Designing a minibinder against an AraC-type DNA-binding protein

This site on an AraC-type DNA-binding protein from Fodinibius mixes oily and charged surface. Leucine, valine and phenylalanine side chains lie among acidic and basic ones, mostly on helices, so a binder has to cover nonpolar patches while accommodating charges of both signs. All structures and effects on binding described here come from a prediction model, and none from a laboratory experiment.

Target sequence: MNKQRQLASIGEALSILQDEVCHIITVQYWAQAVGYECSKKFSNVFRNEFGKRPQPVLISFRTRKAIALVRKSNLSNYEIAQKLKLRNEKGLYQFVKEQTGHSPTAIQNMVASDYQRLQKRLCNKISE

Starting binder sequence: MSLRKRIKRFLKKFLRKIRRRLKREVERRASKIGPKIARRLSRLIDRTYFELVVENFDPDEDD

Predicted structure:
Amino acid sequence: MNKQRQLASIGEALSILQDEVCHIITVQYWAQAVGYECSKKFSNVFRNEFGKRPQPVLISFRTRKAIALVRKSNLSNYEIAQKLKLRNEKGLYQFVKEQTGHSPTAIQNMVASDYQRLQKRLCNKISE
Amino acid sequence: MSLRKRIKRFLKKFLRKIRRRLKREVERRASKIGPKIARRLSRLIDRTYFELVVENFDPDEDD
Repeated sequence: MNKQRQLASIGEALSILQDEVCHIITVQYWAQAVGYECSKKFSNVFRNEFGKRPQPVLISFRTRKAIALVRKSNLSNYEIAQKLKLRNEKGLYQFVKEQTGHSPTAIQNMVASDYQRLQKRLCNKISE
Repeated sequence: MSLRKRIKRFLKKFLRKIRRRLKREVERRASKIGPKIARRLSRLIDRTYFELVVENFDPDEDD
């Protein structure tokens, strides 16, 4: 009879990221959350199984979460930065601007169709 | 919680269950189909699951 096993399972990586998107801020944290001691090993196994590197996937999920919070939450930019474990409001600004080309304010004020296109683009960026 | 969010949450759980079921089926048949074919099928399942998860991730949902 098998008792509980502490095994790293690459197949659970996406489920864990979906559930903990605000807490998994680096590939190293993601690897640890899945049960890998070495982020290089995690990244190699992830790439072998999914055909994608984990860093772009993580950044896409974090970016999509960030702009959703900016657009639809009642949180201030300071509170959003804290939720996403970014250093401060400037850190949130730099992250969003770098990843999307738009400021948080521009995301807030964006026409709904342009916002949905941006979300779709961020999704498609890692599907290739 | 809205109906749309409930459907997305259900779909997320459903995709995980389907992936696990298909992976179990491949594993169960591994001795008959051989380890190389079993690994290929398992990777195909995971890559299809990856694409569906990315497309269905709802960033408005609290976790």

The 63-residue binder meets the target with two helices and a C-terminal loop. Every swap is in the binder, and each mutant is built on and compared with the baseline, the best design up to that point.

Arg43Asp, in the second helix, is expected to reduce affinity. Arg43 lies at the edge of contact with the target's Glu49, and the model cannot place the mutant reliably. Putting a negative charge near that glutamate, where a positive one had been, plausibly causes repulsion.

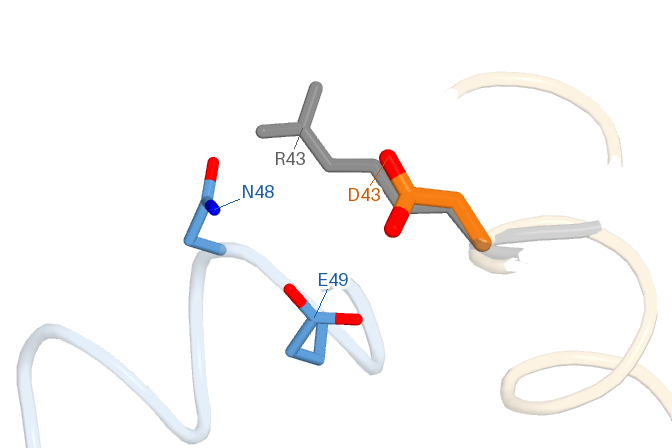
Arg43Asp near the target's Asn48 and Glu49, with the old side chain gray, the new one orange and target residues blue. In every panel, a dashed line is a polar contact in that particular model; only those that persist from model to model count as bonds in the text.

With Glu55Asp, further along that helix, predicted affinity is lower. Glu55 only grazes the target's Cys123, yet shortening it by a methylene leaves the binding arrangement uncertain. So faint a contact does not explain the loss, though aspartate's poorer fit in helices may contribute.

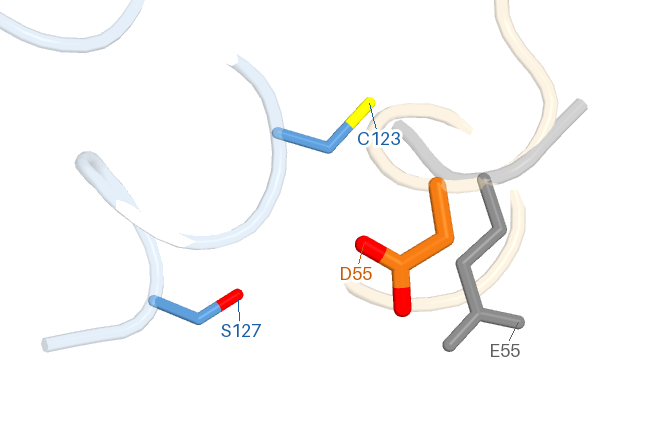
Glu55Asp with the target's Cys123 and Ser127.

Glu51Gln, also in the second helix, leaves predicted affinity about the same. Acid and amide both just brush the target's Ser127, while the binder's Glu55 settles against Cys123. The charge at position 51 seems to matter little, and the starting design remains the baseline.

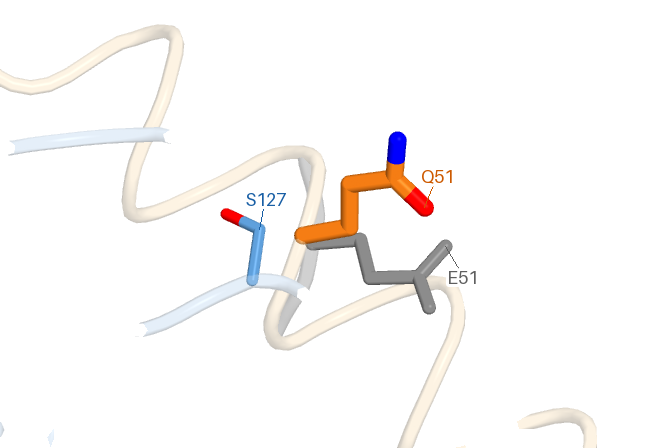
Glu51Gln beside the target's Ser127.

The Asp63Asn mutant, altered at the tip of the loop, is more likely to bind, by the model. Asp63 sits loosely near the target's Asp19, whereas asparagine lightly touches Gln18, Asp19, Val21, Cys22, His23, Lys65 and Lys83. Removing a negative charge may let the tail approach Asp19 more easily. This mutant becomes the baseline.

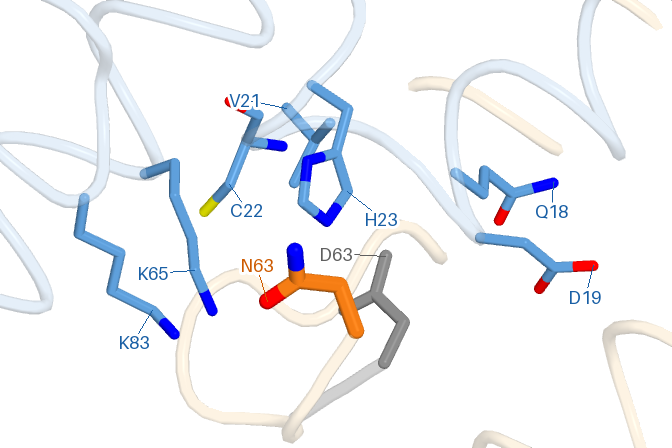
Asp63Asn among the target's Gln18, Asp19, Val21, Cys22, His23, Lys65 and Lys83.

Phe50Trp is predicted to be very harmful. From the second helix, the binder's Phe50 fills a largely nonpolar pocket made of the target's Leu14, Phe50, Lys52, Val57 and Ile126. Tryptophan keeps these partners and adds Phe46, but the binder's Lys12, Arg47 and Tyr49 lose their packing against the target's Gln18, Phe50 and Leu14, respectively. The larger ring may be prying its surroundings apart.

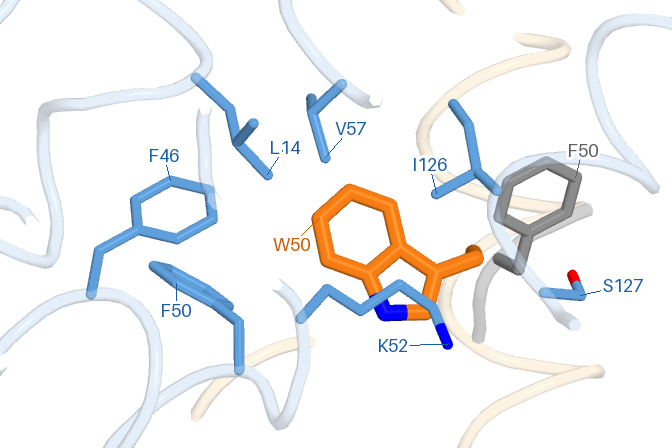
Phe50Trp with the target's Leu14, Phe46, Phe50, Lys52, Val57 and Ile126.

Pro59Gly sharply decreases predicted affinity. This loop proline rests against the target's Arg64 and Ala68, and its backbone hydrogen-bonds to Lys65. With glycine the model finds no dependable complex, perhaps because both the ring's nonpolar surface and its restraint on the backbone are gone.

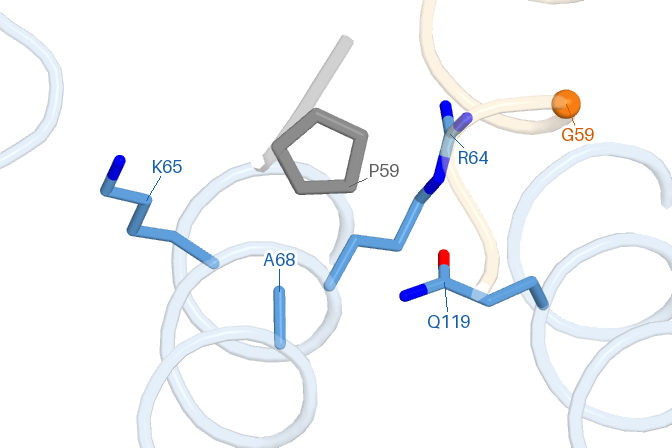
Pro59Gly near the target's Arg64, Lys65 and Ala68.

For Glu55Thr, predicted affinity is much lower. In this baseline Glu55 lies against the target's Cys123. Threonine hardly reaches it, and the binder's Arg19 also loses contact with the target's Gly11. Like aspartate, threonine is shorter than glutamate and less suited to a helix, so either property could account for both results.

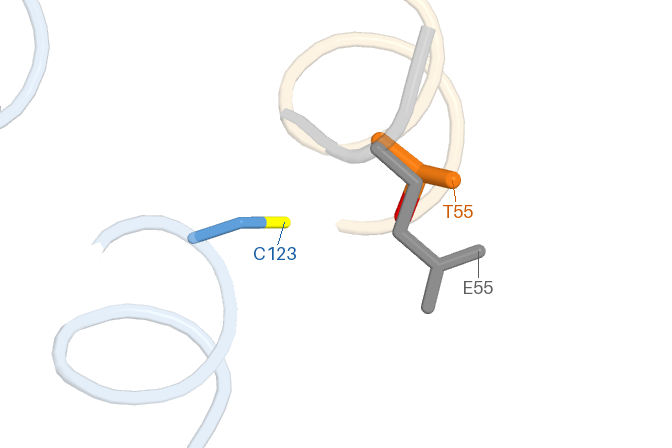
Glu55Thr beside the target's Cys123.

Glu51Leu is expected to enhance affinity. Leucine makes real contact with the target's Ser127, which glutamate only skims. Since neutral glutamine made no difference, the gain probably comes from nonpolar packing more than from losing the charge. Leu51 joins Asn63 in the baseline.

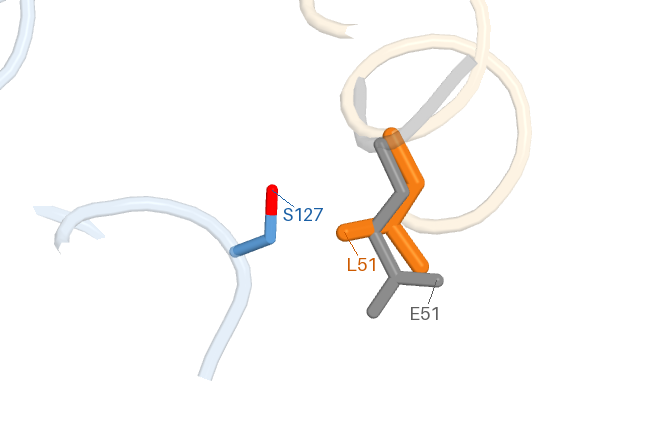
Glu51Leu beside the target's Ser127.

Asn63Asp, which restores the original residue, decreases predicted affinity. In this baseline Asn63 hydrogen-bonds to the target's Lys65 and to the backbone of Gln18. Aspartate keeps only glancing contact with Lys65 and Lys83, and a new salt bridge from the binder's Glu55 to the target's Lys120 does not compensate. The amide can donate a hydrogen bond where a carboxylate cannot, which may be its advantage.

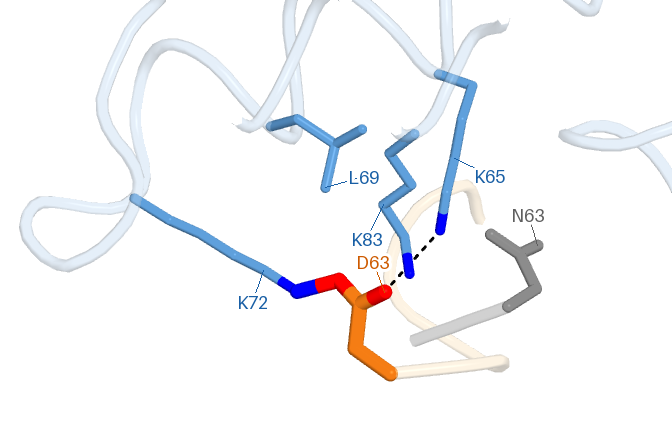
Asn63Asp with the target's Lys65, Leu69, Lys72 and Lys83.

The Pro59Val mutant is far less likely to bind, by the model. Proline's contacts with the target's Arg64, Lys65 and Ala68 give way to an uncertain placement of the binder. Valine is nonpolar and of similar size, so this result and the glycine one together suggest that the loop depends on proline's ring for its shape.

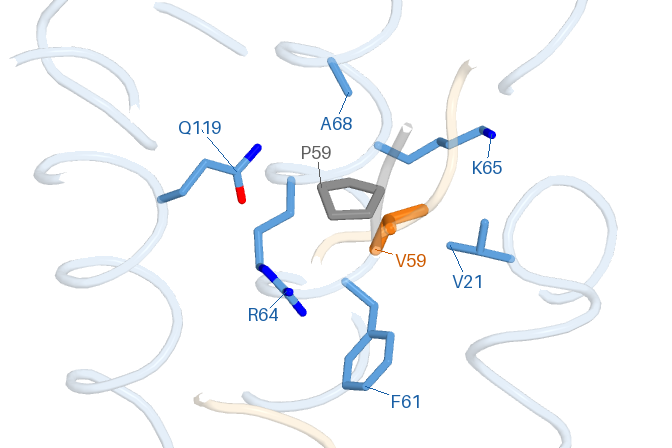
Pro59Val with the target's Val21, Phe61, Arg64, Lys65 and Ala68.

Arg47Lys, in the second helix, is expected to reduce affinity greatly. Arginine lies against the target's Phe50, while lysine finds no lasting partner. Both are positive, so the difference is probably arginine's reach and flat guanidinium group, which suits an aromatic neighbor.

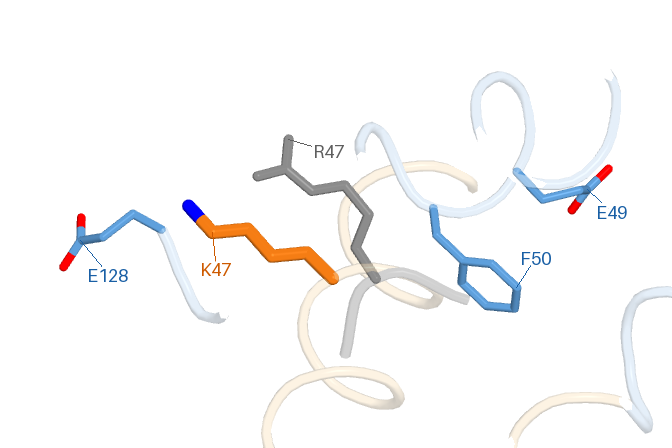
Arg47Lys near the target's Glu49, Phe50 and Glu128.

With Phe50Tyr, predicted affinity decreases steeply. The binder's phenylalanine is nestled among the target's Leu14, Phe50, Lys52, Val57 and Ile126, and adding just a hydroxyl leaves the model unsure of the complex. As with tryptophan, the pocket appears to resist a ring that is larger or carries a polar group.

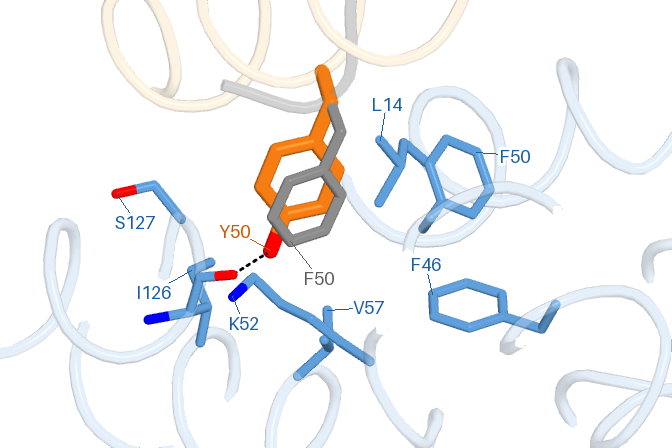
Phe50Tyr with the target's Leu14, Phe46, Phe50, Lys52, Val57 and Ile126.

Arg19Tyr, in the first helix, is predicted to be very helpful. Arginine touches the target's Gly11, whereas tyrosine spreads over Ser9, Gly11 and Glu12 and hydrogen-bonds to the Gly11 backbone. Glycine has no side chain, which likely leaves room for a flat ring to lie close.

Other contacts rearrange too. The binder's Arg16 gains a salt bridge to the target's Asp19. At the target's Glu49, the binder's Lys23 loses its salt bridge, Arg39 forms one and Arg43 moves into contact. The binder's Tyr49 leaves the target's Leu14. Tyr19 is carried into the baseline.

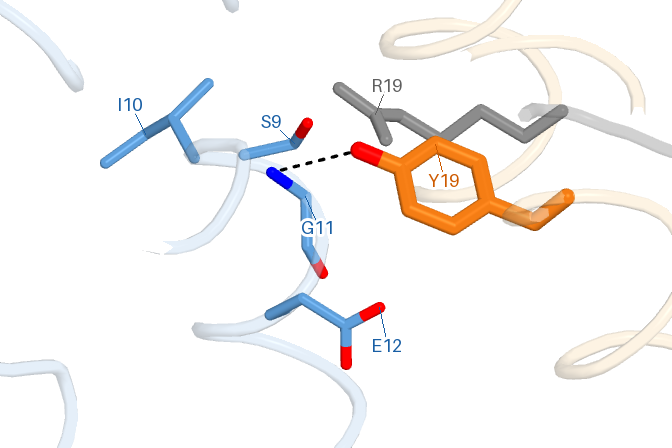
Arg19Tyr with the target's Ser9, Ile10, Gly11 and Glu12.

Phe57Asp makes predicted affinity much lower. This loop phenylalanine nests among the target's Gln18, Val21, Phe61 and Arg64, with a backbone hydrogen bond to Arg64. Aspartate instead forms a salt bridge with Lys65, and the binder shifts. Its Asp46 and Phe50 find new contacts, but Lys12 loses the target's Gln18 and Asp19, and Tyr19 loses its packing against Gly11. An ion pair seems a poor substitute for this aromatic anchor.

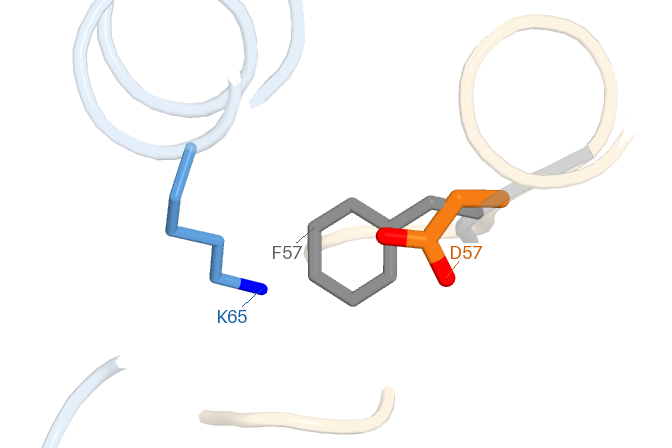
Phe57Asp with the target's Lys65.

The Lys12Gly mutant is much less likely to bind, by the model. From the first helix, Lys12 runs alongside the target's Gln18 and pairs with Asp19. Glycine does neither, and the binder's Phe50 loses touch with the target's Val57. Glycine may also loosen the helix itself.

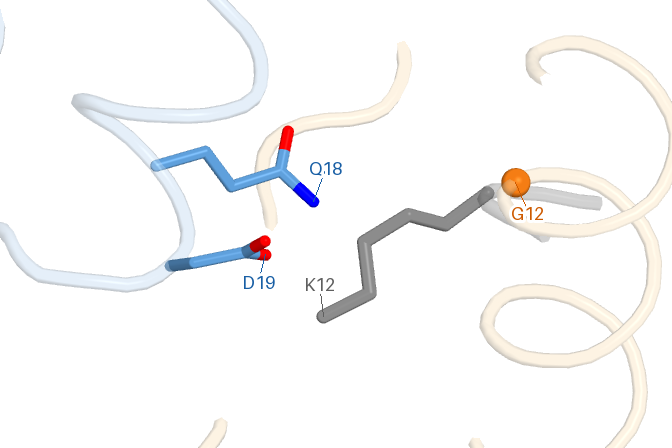
Lys12Gly near the target's Gln18 and Asp19.

Glu27Ala, in the first helix, is predicted to be harmless, with no clear gain either. Glutamate is only fleetingly near the target's Ser9, and alanine makes no persistent contact, so the position appears peripheral. The baseline keeps Glu27.

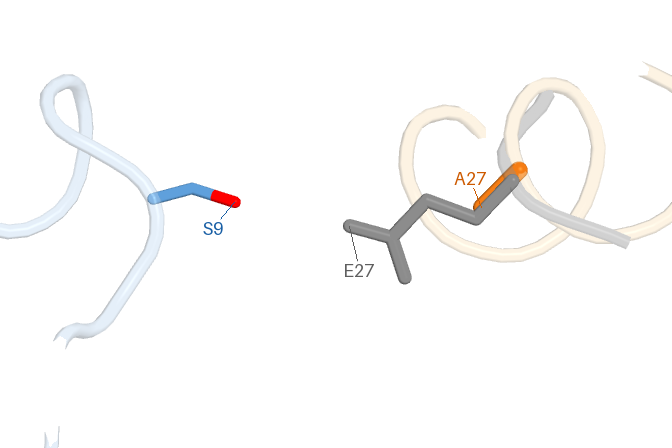
Glu27Ala near the target's Ser9.

The best design overall is Arg19Tyr + Glu51Leu + Asp63Asn. Its predicted affinity is far higher than that of the starting binder, and the model is confident of its interface.

Final binder sequence: MSLRKRIKRFLKKFLRKIYRRLKREVERRASKIGPKIARRLSRLIDRTYFLLVVENFDPDEDN

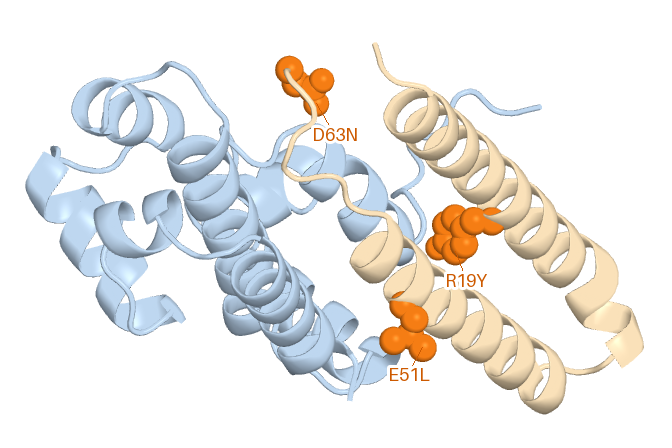
The final complex, with the target pale blue, the binder pale orange and the side chains that differ from the start as orange spheres.

The predictions favor a binder with well-fitted rings at its main anchors: phenylalanine at 50 for the pocket by the target's Leu14 and Val57, phenylalanine at 57 against Val21 and Phe61, proline at 59 against Arg64 and Ala68, and tyrosine at 19 over Gly11. The binder's Val53 and Val54, never varied, add nonpolar contact between the anchors, and leucine at 51 extends it to the target's Ser127.

Around this core, the model prefers lysine at binder position 12 for the target's Asp19, arginine at 43 for Glu49 and arginine at 47 for Phe50. It also favors glutamate at 55 and a neutral amide at 63, although Asn63 is not among the firm contacts of the final complex. The swaps it disfavors are aspartate at 43, 57 or 63, a larger or more polar ring at 50, a shorter side chain at 55, lysine at 47, glycine at 12, and glycine or valine in place of Pro59.